# Substitutions in a minibinder against a PD-(D/E)XK nuclease domain-containing protein

The surface covered by the binder was largely one helix, lined with aromatic and aliphatic side chains and bordered by loops carrying polar and charged groups. It belonged to a PD-(D/E)XK nuclease domain-containing protein from Gammaproteobacteria, and the binder was an 81-residue miniprotein with three helices.

Target sequence: MFSPDSSLYPWVMKFIEVTTNMCRKDLLNDISSTFQELGFSESTSSKPMTYLRNVKYPSIFPDKSDYAHFVVHTPMRTIQVVAKFQESSGTAIEKLGYTVMDAARSSYDDYLVVCGGSELLKHDRAIEFLNSYRSSAPKLTAVTVEELASFLGPDLGRHAA

Starting binder sequence: NSSGMPMSVEELLELAARKRRLVERLRASGSSSSEEMLSAIEEFADILERYAAKFAEHGTDDPELQRQFSAEGEAALAKVQ

Computed backbone of the complex, before any changes:
């Protein structure tokens, strides 16, 4: 037995959780597939033209750690990559605010947010919000999955010419 | 209805529509999700739509319909857990 109105049908929330997890996995797979199509290899070491998964780094909270979804090593720079997904209405804007603060303190050269889900992509609000905070978080760029290859392309430009 | 807070007919239909759009997108993108999983999400949307209609006719606080809704929903959820 659960508390308020969402508790009448807890199985509905479980279905939503299942589908949200599927979409997050798909977004992460789309991102890593894009890296591989561009010639990056998955690695556990920091070499040019590799990416690492679930890379630990210090949290905003001093006694805790966070995990970057990816860290990408191009020939030119290191990029912390965060995937953000939201299909239903909710507190996505609050999580975007945390992302800005996280980006402002990143030790990597740049911080890239790859946004998915209709709520985060609706009318480009999430991407515009994140990109509007470059004065506070100079390393931050937000893109869609479809824009990811174009974002990384300049780092690889000498073989693309 | 002020007794308890069941989902409204509109909420059920909106959730169903979101899940149908999700399946459509996943199929179009060549998702790694299995057809079994996509079919389960469609079944979820089917249940939501059917019971939205029943709740619209009989009221969202109808205890027997709430029970039937949950019985079907929990059976469908078991297929994906």

All structures and binding changes were computed, and none was measured in the laboratory. Each design was built from and compared with the parent, the best design up to that point.

## Met7→Ser, Leu38→Val, Ile47→Val and Phe55→Tyr

Put simply, these substitutions made the binder stick less tightly in the prediction. Met7, in the N-terminal loop, had rested against the target's Tyr9 and Val12, whereas serine made no lasting contact. In helix 2, the valines lost faint contacts with the target's Met22 and Trp11, and Tyr55 remained peripheral. The binder also repositioned, plausibly because hydrophobic surface had been removed.

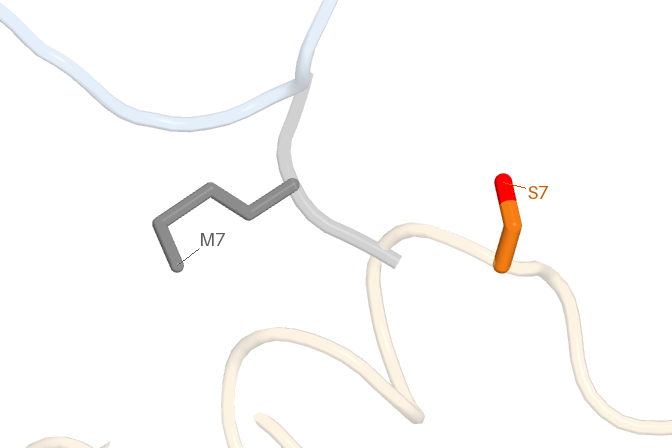
Met7→Ser, with the old binder overlaid on the new pose and no target residue near enough to draw; in the close-ups, old side chains are gray, new ones orange and target residues blue. The close-ups each come from a single predicted structure, whose polar contacts are dashed; the discussion ignores those that don't recur across predictions.

## Met5→Gln, Leu15→Phe, Ala76→Met and Leu77→Gln

This variant's predicted affinity sank far below the parent's, and no reliable binding arrangement emerged. Met5 had only grazed the target, but Leu15 in helix 1 had met its Ile16. In helix 3, Ala76 had touched the target's Phe15, and Leu77 its Trp11, Lys14 and Phe15. Crowding or a polar amide on this hydrophobic patch could have been responsible.

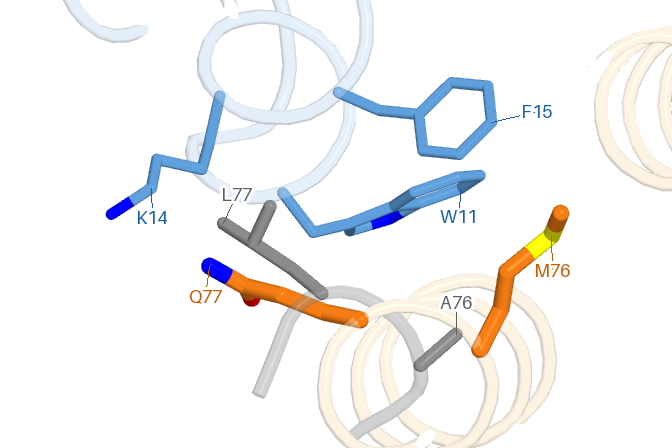
Leu77→Gln and Ala76→Met beside the target's Trp11, Lys14 and Phe15.

## Ser70→Tyr

The model estimated that Ser70→Tyr diminished binding. This helix 3 serine had hydrogen-bonded to the target's Trp11, while tyrosine leaned on the target's Tyr9 instead. Binder Pro6 also reached Tyr9, but Gln66 lost it, and Met7 left the target's Val12. The ring may have disturbed its neighbours without supplying a replacement hydrogen bond.

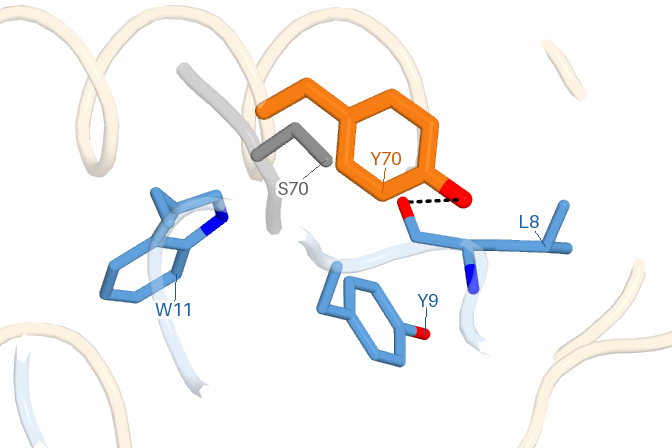
Ser70→Tyr with the target's Leu8, Tyr9 and Trp11.

## Ile41→Gln and Leu77→Tyr

The predicted effect of this pair was to weaken binding. In helix 2, Gln41 kept isoleucine's contact with the target's Met22, added Phe15 and hydrogen-bonded to Thr19. Tyr77, however, exchanged the target's Trp11 for Val18. Binder Ser70 also lost its bond to Trp11, and Met7 its contact with Tyr9. These losses apparently outweighed the gains.

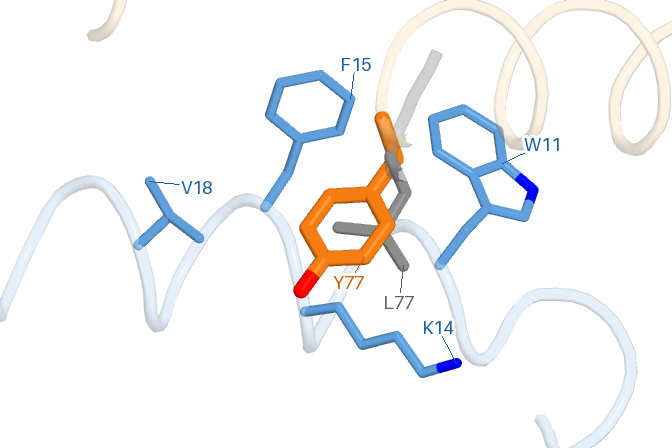
Leu77→Tyr with the target's Trp11, Lys14, Phe15 and Val18.

## Pro6→Ser

With Pro6→Ser, the binder was predicted to hold on much as before. The loop proline's contact with the target's Leu8 disappeared, as did that of binder Met7 with Val12, suggesting that neither contributed much.

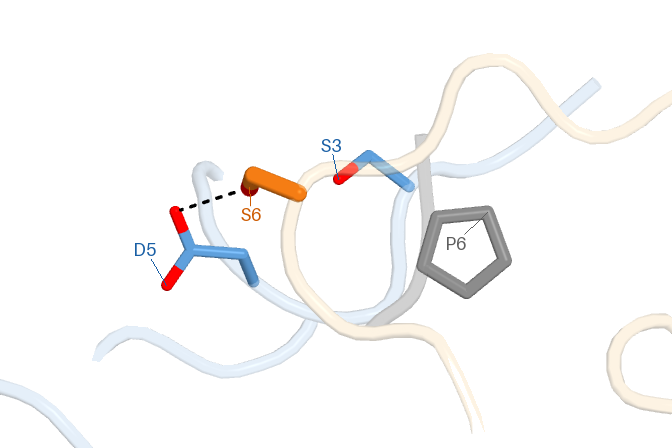
Pro6→Ser near the target's Ser3 and Asp5, with the old binder overlaid on the new pose.

## Ile47→Ala and Phe69→Leu

Predicted affinity fell far below the parent's with this pair, and the binder could not be placed with confidence. Phe69 in helix 3 had lain against the target's Tyr9 and Trp11, while Ile47 had brushed Trp11. Shrinking both may have removed support for these rings or loosened the binder's own core.

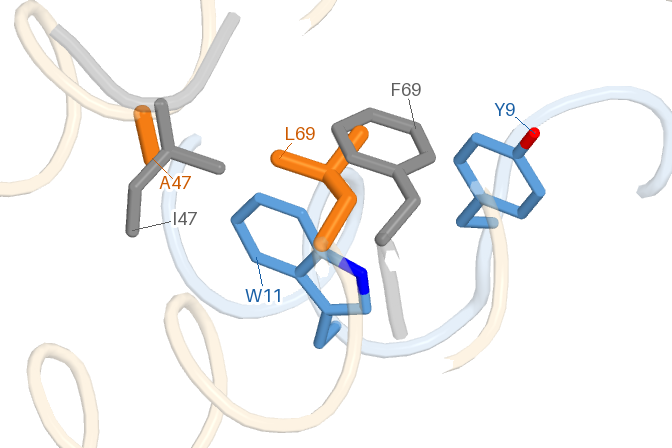
Phe69→Leu and Ile47→Ala beside the target's Tyr9 and Trp11.

## Ser33→Met, Gln66→Ile, Phe69→Val and Leu77→Tyr

The model indicated that these substitutions reduced binding. Met33, in a loop, made firmer contact with the target's Met22, and Ser32 gained a backbone hydrogen bond to its Asp26. Yet the binder moved, positions 66 and 69 both lost the target's Tyr9, and Tyr77 and Ser70 lost Trp11. Poorer coverage of these aromatic residues was a likely cause.

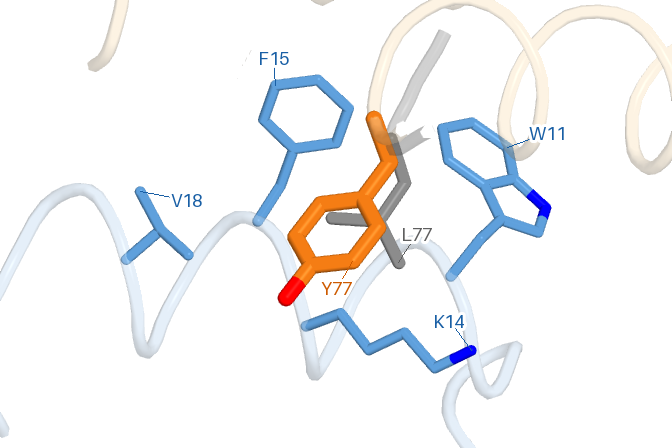
Leu77→Tyr alongside the target's Trp11, Lys14, Phe15 and Val18.

## Ser33→Thr and Ile41→Met

The expected effect of this pair was to strengthen binding, and the design became the parent. Ser33 had only skirted the target's Asp26, whereas threonine hydrogen-bonded to it, perhaps because its branched side chain held the hydroxyl in place. Met41 kept the target's Thr19 but lost Met22, and binder Met37 gained Thr19. Neither substitution was tested alone.

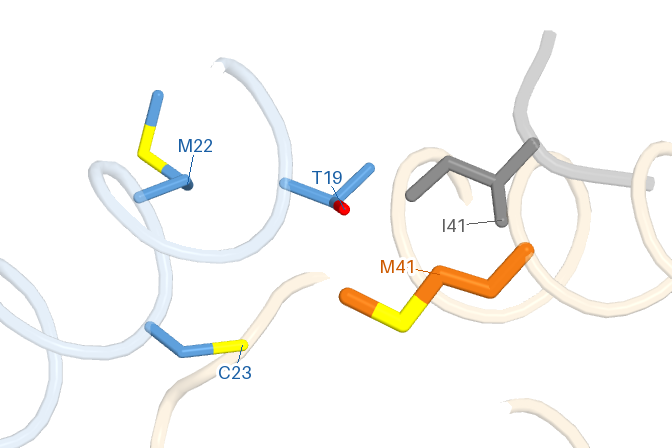
Ile41→Met with the target's Thr19, Met22 and Cys23.

## Leu26→Phe

In short, Leu26→Phe loosened the binder's predicted grip. This helix 1 leucine had just reached the target's Cys23, while phenylalanine pressed against Cys23 and Asp26. Other contacts formed too, but binder Phe44 lost the target's Val12, and Val80 lost Val18. Added bulk at the edge may have disturbed the central packing.

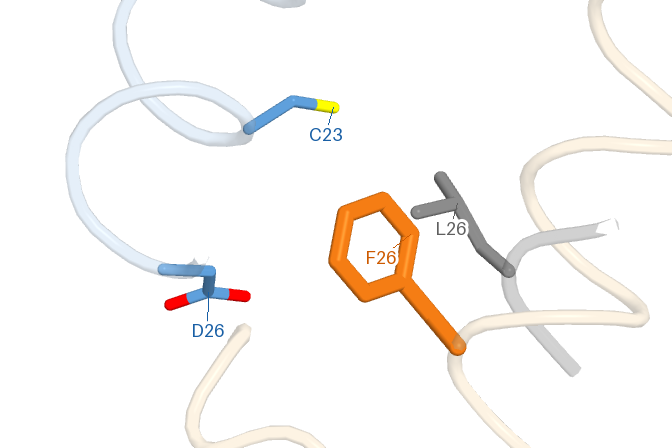
Leu26→Phe with the target's Cys23 and Asp26.

## Leu26→Val

The Leu26→Val variant's affinity probably dropped below the parent's. Valine fell short of the target's Cys23, and binder Phe44 again lost Val12. Since both larger and smaller replacements fared worse, leucine's shape seemed to suit this site.

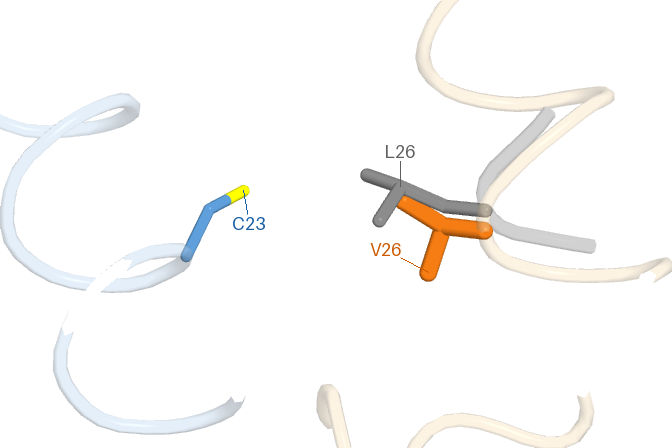
Leu26→Val near the target's Cys23.

## Ser29→Asn

The model estimated that Ser29→Asn lessened binding. A marginal contact between this helix 1 position and the target's Glu146 vanished, and binder Met37 lost the target's Thr19. These small changes did not clearly explain the result.

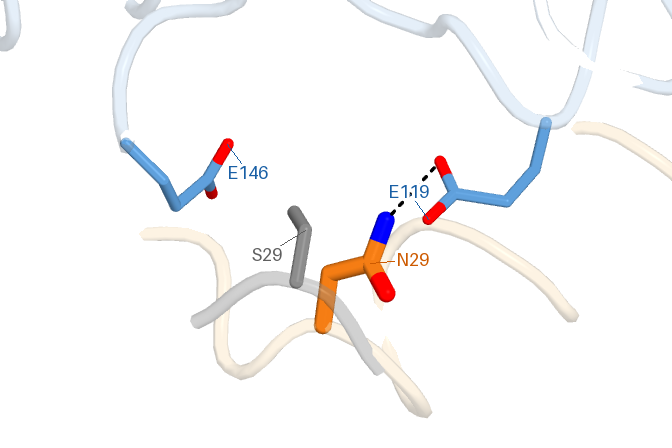
Ser29→Asn near the target's Glu119 and Glu146.

## Phe55→Tyr and Leu77→Ala

Together, these substitutions were predicted to weaken binding greatly, leaving no dependable model of the complex. Phe55 had only skimmed the target's Tyr9, whereas alanine could hardly replace leucine against Trp11, Lys14 and Phe15. Position 77 was thus the likelier cause, although it was not isolated.

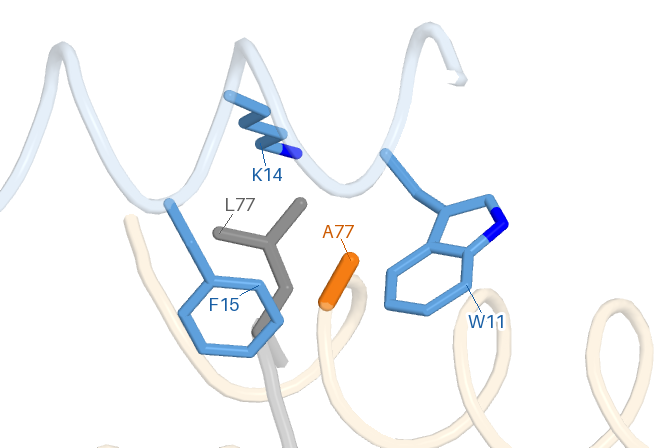
Leu77→Ala with the target's Trp11, Lys14 and Phe15.

## Pro6→Phe

Pro6→Phe left the binder sticking about as tightly in the prediction. The ring gave up proline's contact with the target's Leu8 and merely brushed Asp5. As with serine, this loop position appeared tolerant.

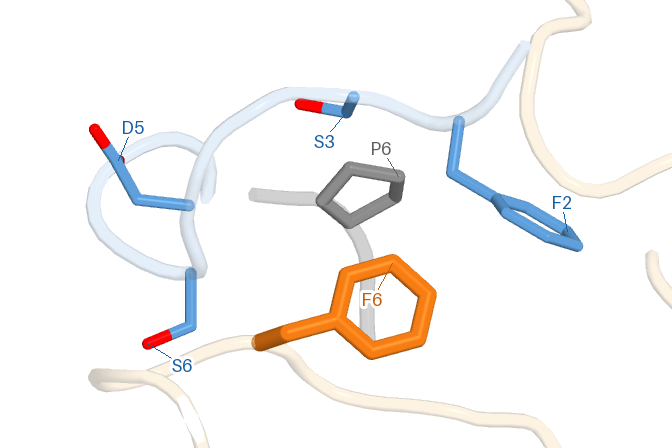
Pro6→Phe near the target's Phe2, Ser3, Asp5 and Ser6, with the old binder overlaid on the new pose.

## Ser70→Asn

The Ser70→Asn variant's predicted affinity rose above the parent's, and it was carried forward. Asparagine traded the bond to the target's Trp11 for one to the backbone of Leu8, and also lay against Tyr9. Binder Ile47 and Leu48 closed onto Trp11, and Leu15 reached the target's Phe2. Tyrosine had also touched Tyr9, so the advantage probably lay in a compact amide able to reach the backbone.

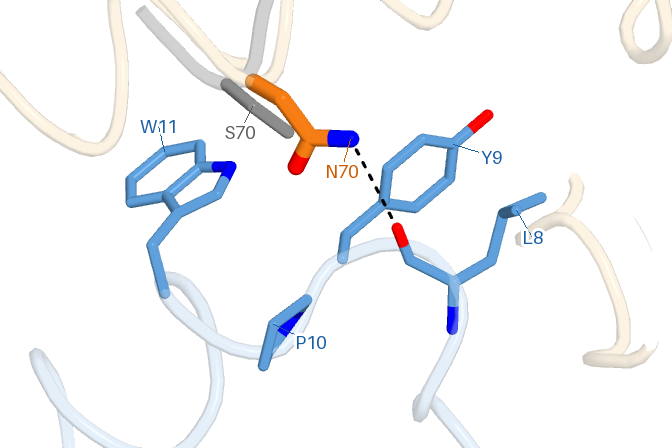
Ser70→Asn with the target's Leu8, Tyr9, Pro10 and Trp11.

## Asn1→Thr and Leu77→Met

By the model's estimate, this pair diminished binding. The binder's first residue lost only a faint contact with the target's Leu8. Met77 kept the target's Lys14 and Phe15 but lost Trp11, and binder Val80 left Val18. An unbranched chain may have filled this site less well than leucine.

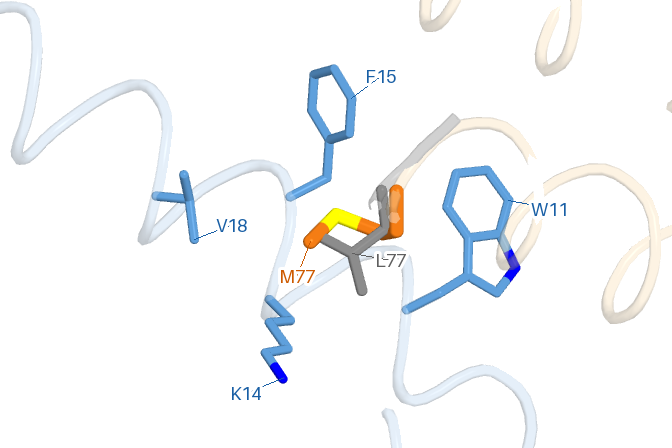
Leu77→Met with the target's Trp11, Lys14, Phe15 and Val18.

## Met5→Pro, Lys19→Met, Glu74→Gln and Leu77→Phe

The computed effect of these substitutions was weaker binding. In helix 1, Lys19 had hydrogen-bonded to the target's Thr19 and formed a salt bridge with Glu87, and methionine could do neither. Gln74 and Phe77 withdrew from the target's Trp11, and Pro5 had no lasting partner. The binder settled differently, gaining contacts with the target's Glu119 but losing bonds to Asp30, so no single cause could be assigned.

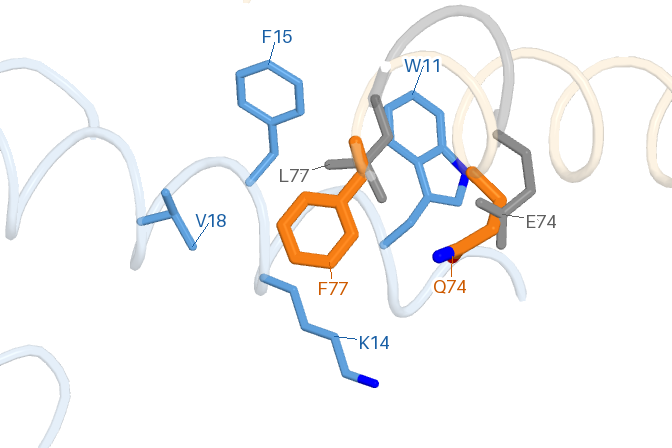
Leu77→Phe and Glu74→Gln with the target's Trp11, Lys14, Phe15 and Val18.

## Met5→Arg, Arg21→Glu, Arg25→Ala and Ala76→Leu

Put simply, these substitutions tightened predicted binding, and the design became the parent. In helix 1, Arg21 had sat near the target's like-charged Lys122, whereas glutamate formed a salt bridge with it. Position 25 moved from the target's Leu121 to Ser118, Leu76 firmed up contact with Phe15, and Arg5 made a backbone-to-backbone hydrogen bond with Leu8. Binder Arg18 also bonded to the target's Ser89, and Ala40 reached Phe15. The charge reversal was an attractive explanation, but was not tested separately.

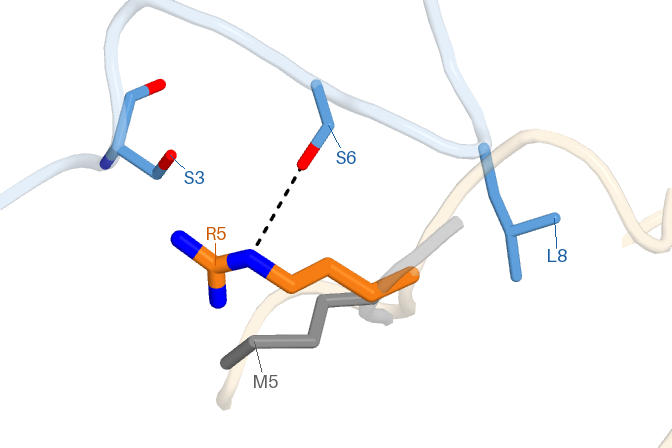
Met5→Arg near the target's Ser3, Ser6 and Leu8, with the old binder overlaid on the new pose.

## Ser31→Gly and Met41→Ile

This variant's affinity probably stayed level with the parent's, and the parent was retained. Loop position 31 remained marginal to the target's Asp30, while Ile41 kept Thr19 and added Phe15. Binder Gly4 gained a hydrogen bond to the target's Ser7, but Arg5 and Arg18 lost theirs. Methionine therefore seemed dispensable at position 41.

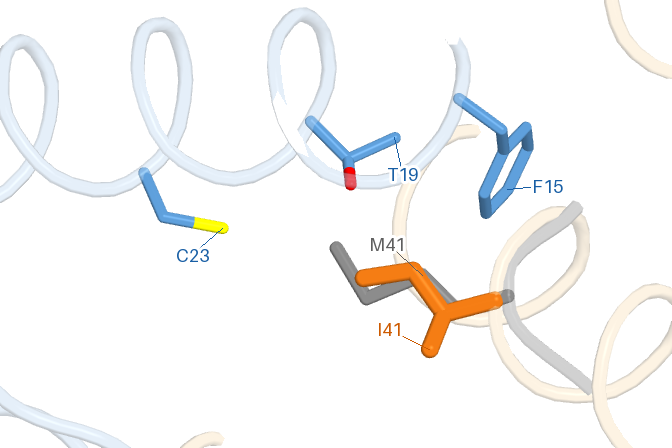
Met41→Ile with the target's Phe15, Thr19 and Cys23.

## The final design and the target's preferences

The best design carried Met5→Arg, Arg21→Glu, Arg25→Ala, Ser33→Thr, Ile41→Met, Ser70→Asn and Ala76→Leu. It was predicted to bind far better than the starting binder, with a confidently modelled interface.

Final binder sequence: NSSGRPMSVEELLELAARKRELVEALRASGSSTSEEMLSAMEEFADILERYAAKFAEHGTDDPELQRQFNAEGEALLAKVQ

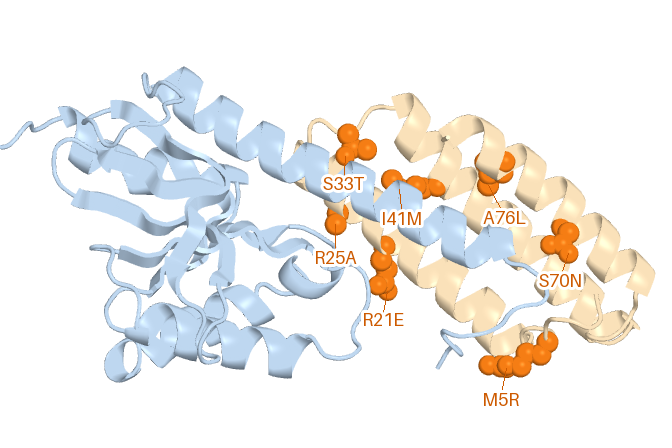
The final complex, with the target pale blue, the binder pale orange and side chains differing from the start shown as orange spheres.

The predictions favored close hydrophobic coverage of the target's Tyr9, Trp11, Val12 and Phe15. This came from aromatic side chains at binder positions 44 and 69, and aliphatic ones at 7, 47, 48, 76 and 77. Around that centre, they favored matched polar groups: binder Asn70 for the target's Leu8 backbone, Thr33 for Asp26, Lys19 for Thr19 and Glu87, and Glu21 for Lys122. Of these, only Asn70 was tested alone.

Binder position 6 was permissive, and position 41 accepted methionine or isoleucine. The predictions argued against tyrosine at 70, phenylalanine or valine at 26, and asparagine at 29. Every design that shrank Phe69 or replaced Leu77 also had weaker predicted binding, although always alongside other substitutions, so the safest course was to preserve the side chains enclosing the target's Trp11.